# Changes to a minibinder against a bacterial GIY-YIG protein

The target was a bacterial GIY-YIG domain-containing protein, possibly just one domain of it. Its binding site was largely helical and rich in lysine and arginine, with exposed nonpolar side chains and contributions from strands and loops.

Target sequence: MKSKKTAANKSWVVYLLRCNDNSIYTGCTNDIEKRLIAHSKGTASKYTRAKRPVKLLKISRHMNRKEAMRLEIEIKKMPKEKKIVALG

Starting binder, a 63-residue design with three helices: QTREEATREFFADLIEVLLEKYSLETSMKIFYQHLDDNADYVDPKLRRSLIRYARRKAREKAQ

Modelled complex:
């Protein structure tokens, strides 16, 4: 599943990482394998780079890019204890 | 499609989604947070370009 992906395809997921300070990072991506490698190497996000090691907690169902963006934004605003349940 | 092109498409969709729901001020605050969450894909020149684009779209929406 490494062929070209577009915004209209249901190839996007929202995911949660637990950081070493117990905080939860929320992101979205169309290539979870590559994104997780980038987080572990510290090349993905300033937030998670400073808080490595990180652990994958949950990945959502697949959806299109805008659906994933809307869900990610909604979850980022939630208290930590609600994020895992909200992802489903 | 290059990484830069994919990044530009992502942030173009992001500002569109934000402006559907939030004021200009709130949309830009969230947009900046996403730039920081993707810092390794977004060098300083690209960051400035994306911010300029987002501000233009926000002005267009306000009119």
């Amino acid at each position: 599943m490494k062929s070209k992906k577009t915004a209209a395809n249901k190839s996007w997921v929202v995911y949660l990482l637990r950081c070493n300070d117990n905080s939860i990072y929320t992101g979205c991506t169309n290539d979870i394998e590559k994104r997780l490698i980038a987080h572990s190497k510290g090349t993905a996000s300033k937030y998670t780079r400073a808080k490595r090691p990180v652990k994958l907690l949950k990945i959502s169902r697949h959806m299109n890019r805008k659906e994933a963006m809307r869900l990610e934004i909604e979850i980022k605003k939630m208290p930590k204890e609600k994020k895992i349940v909200a992802l489903g | 499609q290059t990484r830069e092109e994919a990044t530009r498409e992502f942030f173009a969709d992001l500002i569109e989604v934000l402006l559907e729901k939030y004021s200009l001020e709130t949309s830009m605050k969230i947009f900046y947070q996403h730039l920081d969450d993707n810092a390794d894909y977004v060098d300083p020149k690209l960051r400035r370009s994306l911010i300029r684009y987002a501000r233009r779209k926000a002005r267009e929406k306000a009119q």

All structures and outcomes here were computed predictions, and none was measured. Each candidate was made from the running best and compared with it, and every change refers to a binder position.

## E9L and E16Q

E9L with E16Q was predicted to be strongly deleterious. In helix 1, Glu9 had only grazed target Arg65, while Glu16 had formed a salt bridge with target Lys66. The candidate could not be placed reliably. Removing negative charge beside a basic surface was a plausible cause.

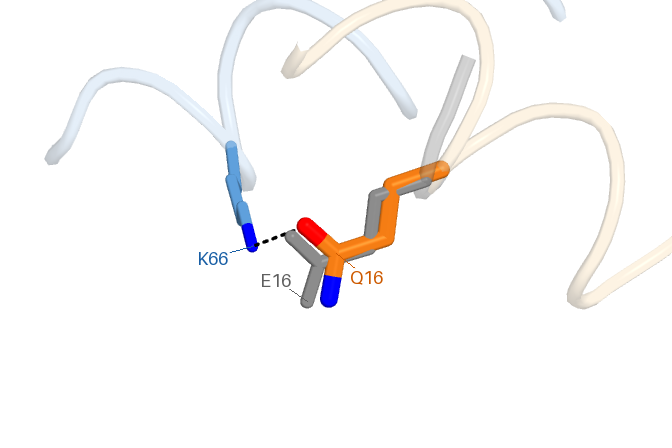
E16Q near target Lys66, with the old side chain gray, the new one orange and target residues blue. Throughout, dashed lines are the polar contacts of just the one model drawn; only those that persist from model to model count as bonds in the text.

## V17Q and D40Q

Predicted affinity fell sharply with V17Q and D40Q. Val17 in helix 1 had rested against target Lys66 and Arg70, and loop residue Asp40 against target Thr43. No dependable complex emerged. Valine suits the nonpolar stems of long basic side chains, a fit that polar glutamine may have spoiled.

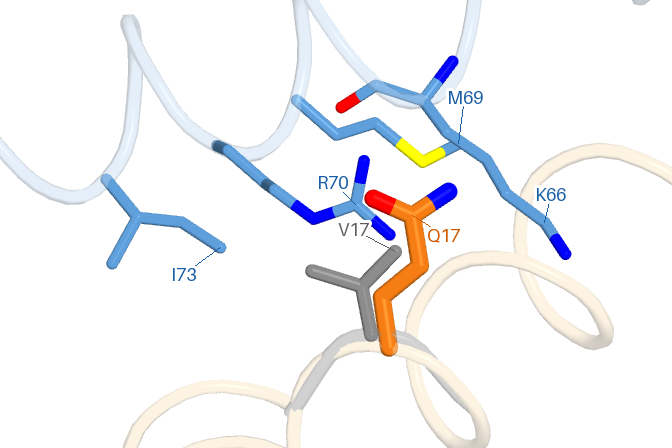
V17Q laid onto the earlier design's pose, with target Lys66, Met69, Arg70 and Ile73.

## D13G and D37L

D13G and D37L together were predicted to be highly deleterious, leaving the binding mode uncertain. Asp13 in helix 1 had paired with target Arg65 and touched Lys66 and Met69. Asp37 in helix 2 had lain against target Tyr25, made a backbone hydrogen bond to Arg35 and paired with Lys76. Neither replacement could supply a salt bridge.

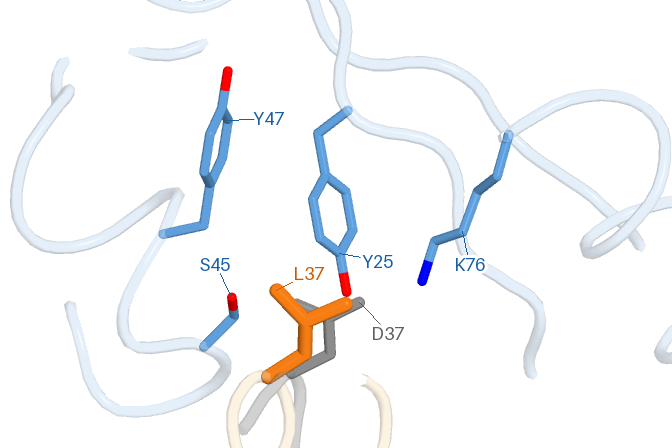
D37L overlaid on the earlier pose, with target Tyr25, Ser45, Tyr47 and Lys76.

## D37N and Y41F

With D37N and Y41F, predicted affinity decreased greatly. Asparagine kept the shape of Asp37 but lacked the charge that had attracted target Lys76. In the loop, phenylalanine lacked the hydroxyl of Tyr41, which had hydrogen-bonded to target Arg35. The resulting complex was too uncertain to separate these effects.

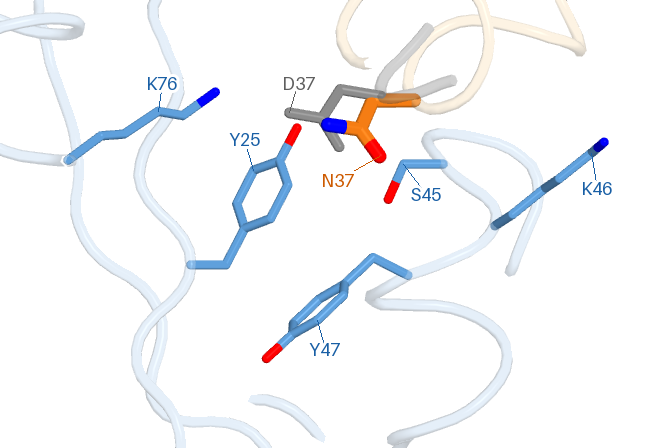
D37N with target Tyr25, Ser45, Lys46, Tyr47 and Lys76.

## E9K and L14V

Combining E9K with L14V was predicted to be very deleterious, and no reliable arrangement was found. Lysine put positive charge where Glu9 had brushed target Arg65. Leu14, also in helix 1, had leaned on target Met69; valine, shorter and less suited to helices, may have supported that contact poorly.

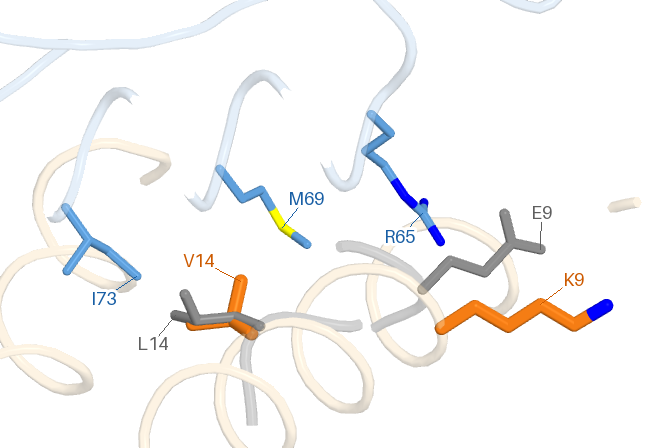
L14V and E9K with target Arg65, Met69 and Ile73.

## D13P and L14R

A large decrease in predicted affinity followed D13P and L14R. Both original residues had touched target Met69, and Asp13 had also paired with Arg65. No trustworthy placement remained. Proline probably disturbed helix 1, while arginine brought charge to a nonpolar contact surrounded by basic residues.

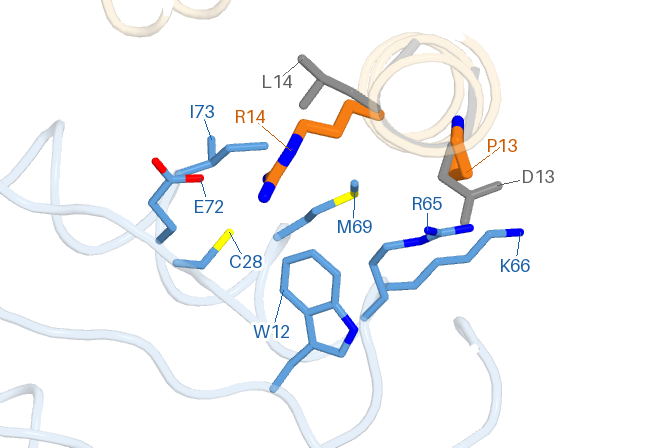
L14R and D13P laid onto the earlier pose, with target Trp12, Cys28, Arg65, Lys66, Met69, Glu72 and Ile73.

## F10I and D40S

F10I plus D40S was predicted to be strongly deleterious. Phe10 in helix 1 had nestled against target Trp12, Cys28 and Met69, a patch that isoleucine probably could not span as well. Serine also removed the charge of Asp40 beside target Thr43. The binder's position became uncertain, and the starting design remained the running best.

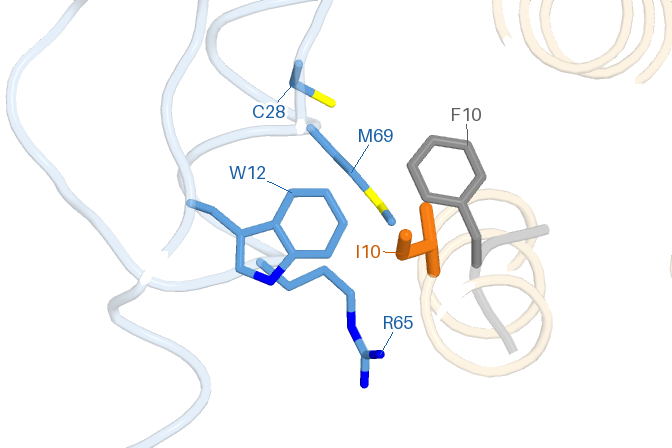
F10I with target Trp12, Cys28, Arg65 and Met69.

## Q33E and A58I

Predicted affinity increased with Q33E and A58I, and both were carried forward. Neither position 33 in helix 2 nor position 58 in helix 3 touched the target consistently before or after, so their contacts did not explain the gain. Better overall charge complementarity or a steadier binder fold was possible.

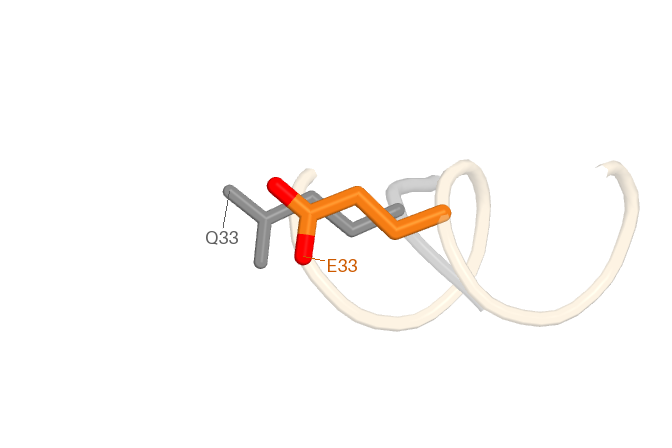
Q33E, with no target residue close enough to be drawn.

## D36V and Y41W

D36V with Y41W was predicted to be neutral and was not kept. In the running best, Asp36 in helix 2 had held target Lys46 through packing, a salt bridge and a backbone hydrogen bond; valine only grazed it. Tryptophan traded Tyr41's now faint contact with target Arg35 for packing against Thr43.

Binder Asp37 lost its salt bridge to target Lys76 but gained contact with Ser45 and a backbone bond to Lys46, so losses and gains may have balanced.

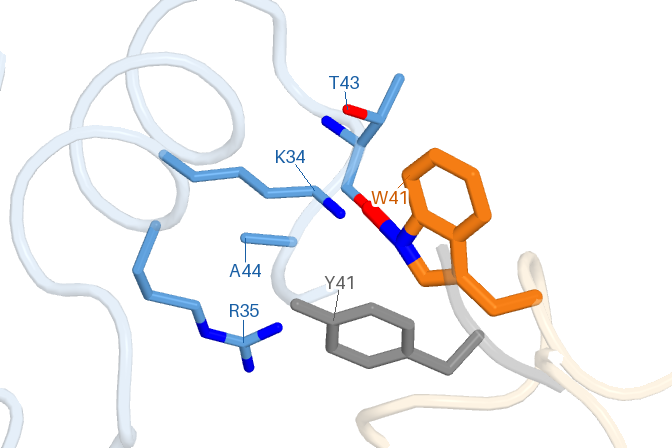
Y41W with target Lys34, Arg35, Thr43 and Ala44.

## R3F and D13N

R3F and D13N lowered predicted affinity steeply. Replacing Arg3 in helix 1 removed a like charge near target Lys34, which might ordinarily help, but asparagine could not reproduce Asp13's salt bridge to target Arg65. With no credible complex to inspect, the lost charge pair was a likely but unisolated cause.

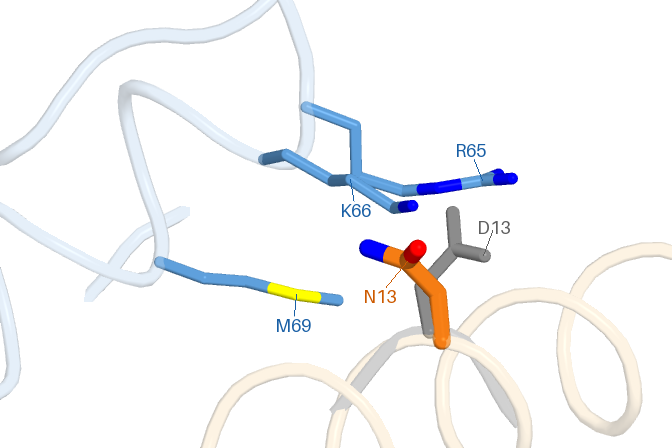
D13N overlaid on the earlier pose, with target Arg65, Lys66 and Met69.

## E9K and L18I

Predicted affinity was essentially unchanged by E9K and L18I, which were set aside. Lys9 only skimmed target Arg65, as glutamate had. Ile18 in helix 1 loosened leucine's contact with target Ile73, while binder Val17 gained one with Met69. This tolerance of E9K pointed toward L14V in the earlier pairing, although the running best had since changed.

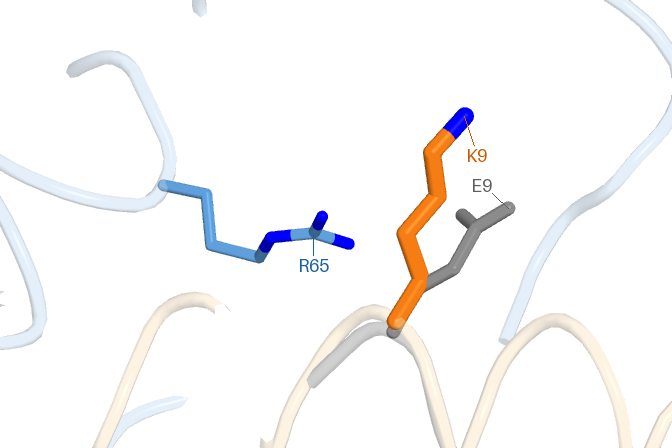
E9K with target Arg65.

## T26E and K29R

T26E and K29R, both in helix 2, were predicted to be beneficial and entered the running best. Position 26 had no lasting target contact either way. Arg29 came near target Lys77, a like-charge approach that Lys29 had not made. These contacts did not account for the improvement, though the added negative charge may have suited the basic target.

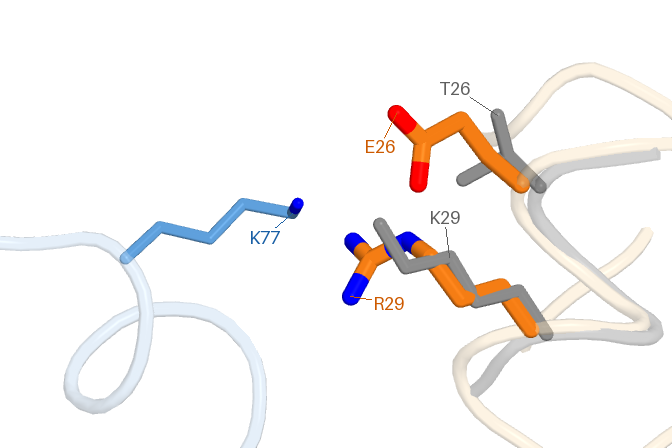
K29R and T26E with target Lys77.

## A6Y and L35M

A6Y together with L35M increased predicted affinity, giving a new running best. Ala6 in helix 1 had made no stable target contact, whereas tyrosine lay against target Trp12 and hydrogen-bonded to Asn30. Position 35 in helix 2 stayed out of steady contact. Tyrosine's ring and hydroxyl offered the clearest explanation, though methionine could have contributed through the fold.

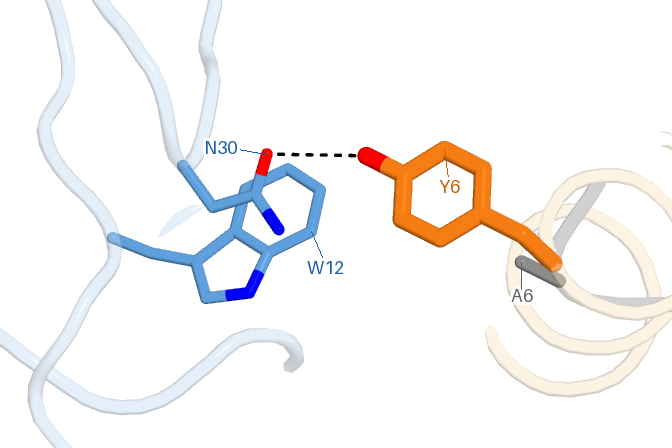
A6Y with target Trp12 and Asn30.

## E20Y and D37V

The pair E20Y and D37V was predicted to be severely deleterious, with no dependable binding mode. Glu20 in helix 1 had formed a salt bridge with target Arg70. Asp37 had sat against target Tyr25 and Tyr47, bonding with Arg35, Ser45 and Lys76 despite the like charge of nearby Glu72. Valine probably suited that polar network poorly, and tyrosine could not replace Glu20's charge.

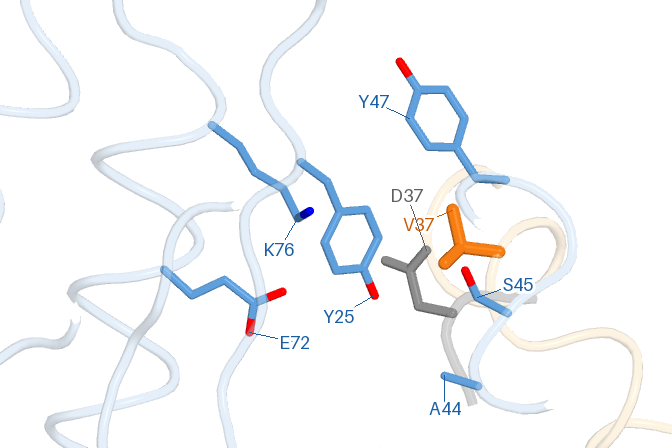
D37V with target Tyr25, Ala44, Ser45, Tyr47, Glu72 and Lys76.

## V17Q and N38Y

Predicted affinity dropped far below the running best with V17Q and N38Y. Gln17 touched target Met69 instead of Lys66 and Arg70. In the loop, Tyr38 exchanged asparagine's hydrogen bond to target Arg35 for packing against it, and bonded to Glu72 and the Cys28 backbone.

Binder Glu16 and Glu20 lost their salt bridges to target Lys66 and Arg70. The new contacts apparently did not compensate for this loosening along helix 1.

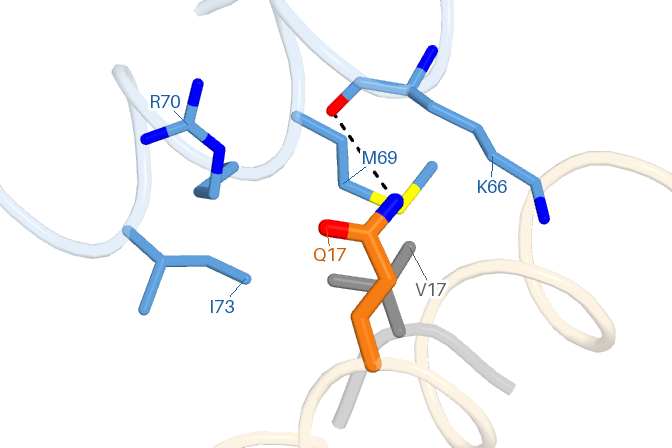
V17Q with target Lys66, Met69, Arg70 and Ile73.

## D13F and E33Y

Introducing D13F and E33Y was predicted to be highly deleterious, and the binder could not be positioned with confidence. Glu33 had only lightly touched target Tyr47 and Lys76, making Asp13's bridge to target Arg65 the more obvious loss. Phenylalanine might also have crowded target Lys66 and Met69.

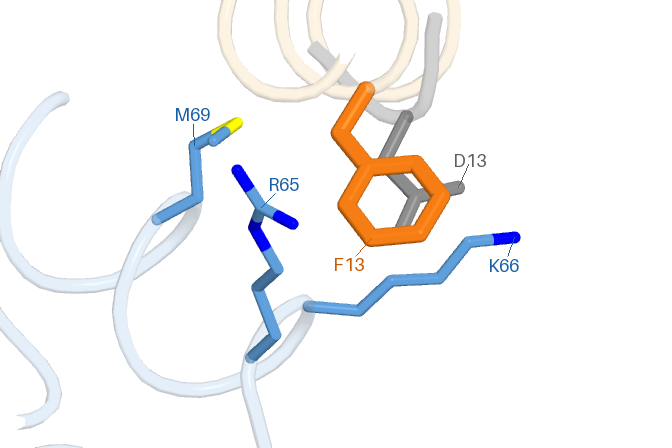
D13F with target Arg65, Lys66 and Met69.

## Y6Q and H34R

Y6Q and H34R decreased predicted affinity. Gln6 lost tyrosine's contacts with target Trp12 and Asn30. His34 in helix 2 had hydrogen-bonded to target Glu72 and touched Ile73. Arginine formed a salt bridge with Glu72 but left Ile73 and pressed against the like-charged Lys76. Either the missing ring at position 6 or this repulsion could have outweighed the new bridge.

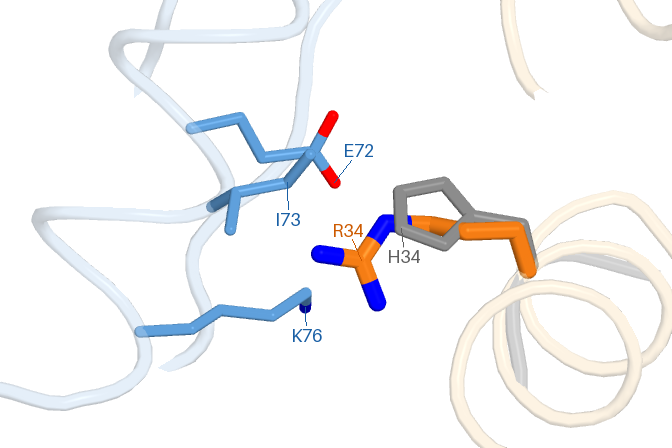
H34R with target Glu72, Ile73 and Lys76.

## L14V and N38Q

Though chemically conservative, L14V and N38Q were predicted to be strongly deleterious. Val14 still touched target Met69, and Gln38 still hydrogen-bonded to target Arg35. Elsewhere, binder Phe10 lost target Cys28, and binder Asp36 lost its backbone bond to target Lys46. Altered side-chain lengths may have shifted the fit, though these modest differences did not fully explain so large a decrease.

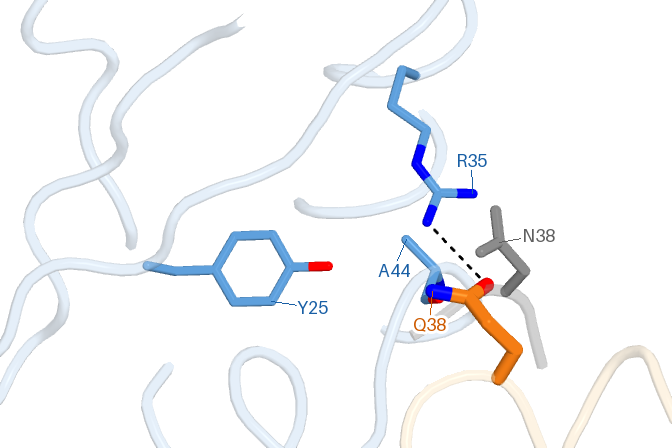
N38Q with target Tyr25, Arg35 and Ala44.

## E25K and E33Q

E25K and E33Q, in helix 2, were predicted to be neutral and were not adopted. Position 25 made no steady target contact, while Gln33 settled against target Lys76, which glutamate had only brushed. Tolerance of both changes argued against overall negative charge as a sufficient explanation for earlier gains.

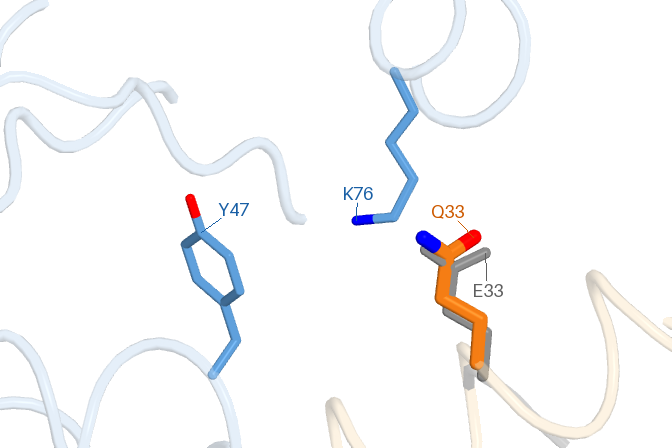
E33Q with target Tyr47 and Lys76.

## The overall best design

The best design carried A6Y, T26E, K29R, Q33E, L35M and A58I. Its interface was modelled with confidence, and its predicted affinity was far higher than that of the start.

Final sequence: QTREEYTREFFADLIEVLLEKYSLEESMRIFYEHMDDNADYVDPKLRRSLIRYARRKIREKAQ

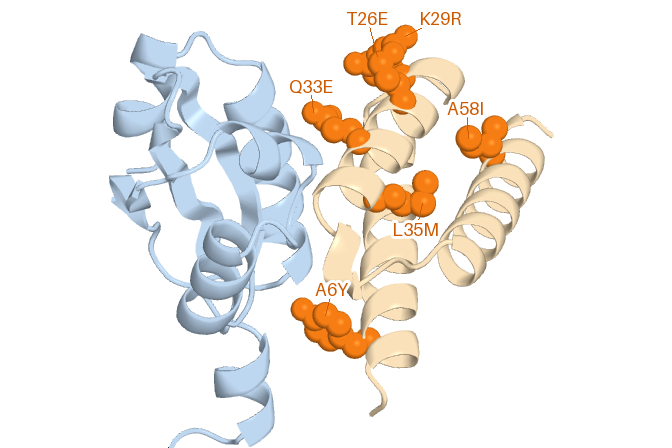
The final complex, with the target pale blue, the binder pale orange and side chains differing from the start as orange spheres.

## What this target wants from a binder

Because changes came in pairs, preferences at single positions remained inferences. Along binder helix 1, the predictions favored aromatic Tyr6 and Phe10 over the patch around target Trp12, with a hydroxyl reaching Asn30. Nonpolar Leu14 and Val17 suited target Met69 and the stems of Lys66 and Arg70. Beside them, acidic Asp13, Glu16 and Glu20 matched target Arg65, Lys66 and Arg70. Binder Tyr22, never varied, contacted target Ile73 and Lys77.

In helix 2 and the following loop, the predictions favored compact polar side chains: His34 at target Glu72, Asp37 among Tyr25, Ser45, Tyr47 and Lys76, and Asn38 and Asp40 at Arg35. Binder positions 9, 18, 25, 33, 36 and 41 each tolerated at least one substitution.

The predictions argued against replacing Asp13 or Asp37, as every candidate that did so fared far worse. They also discouraged neutralizing Glu16, Glu20 or Asp40, shrinking Tyr6, Phe10 or Leu14, making position 17 polar, enlarging Asn38, and placing positive charge at position 34 beside target Lys76.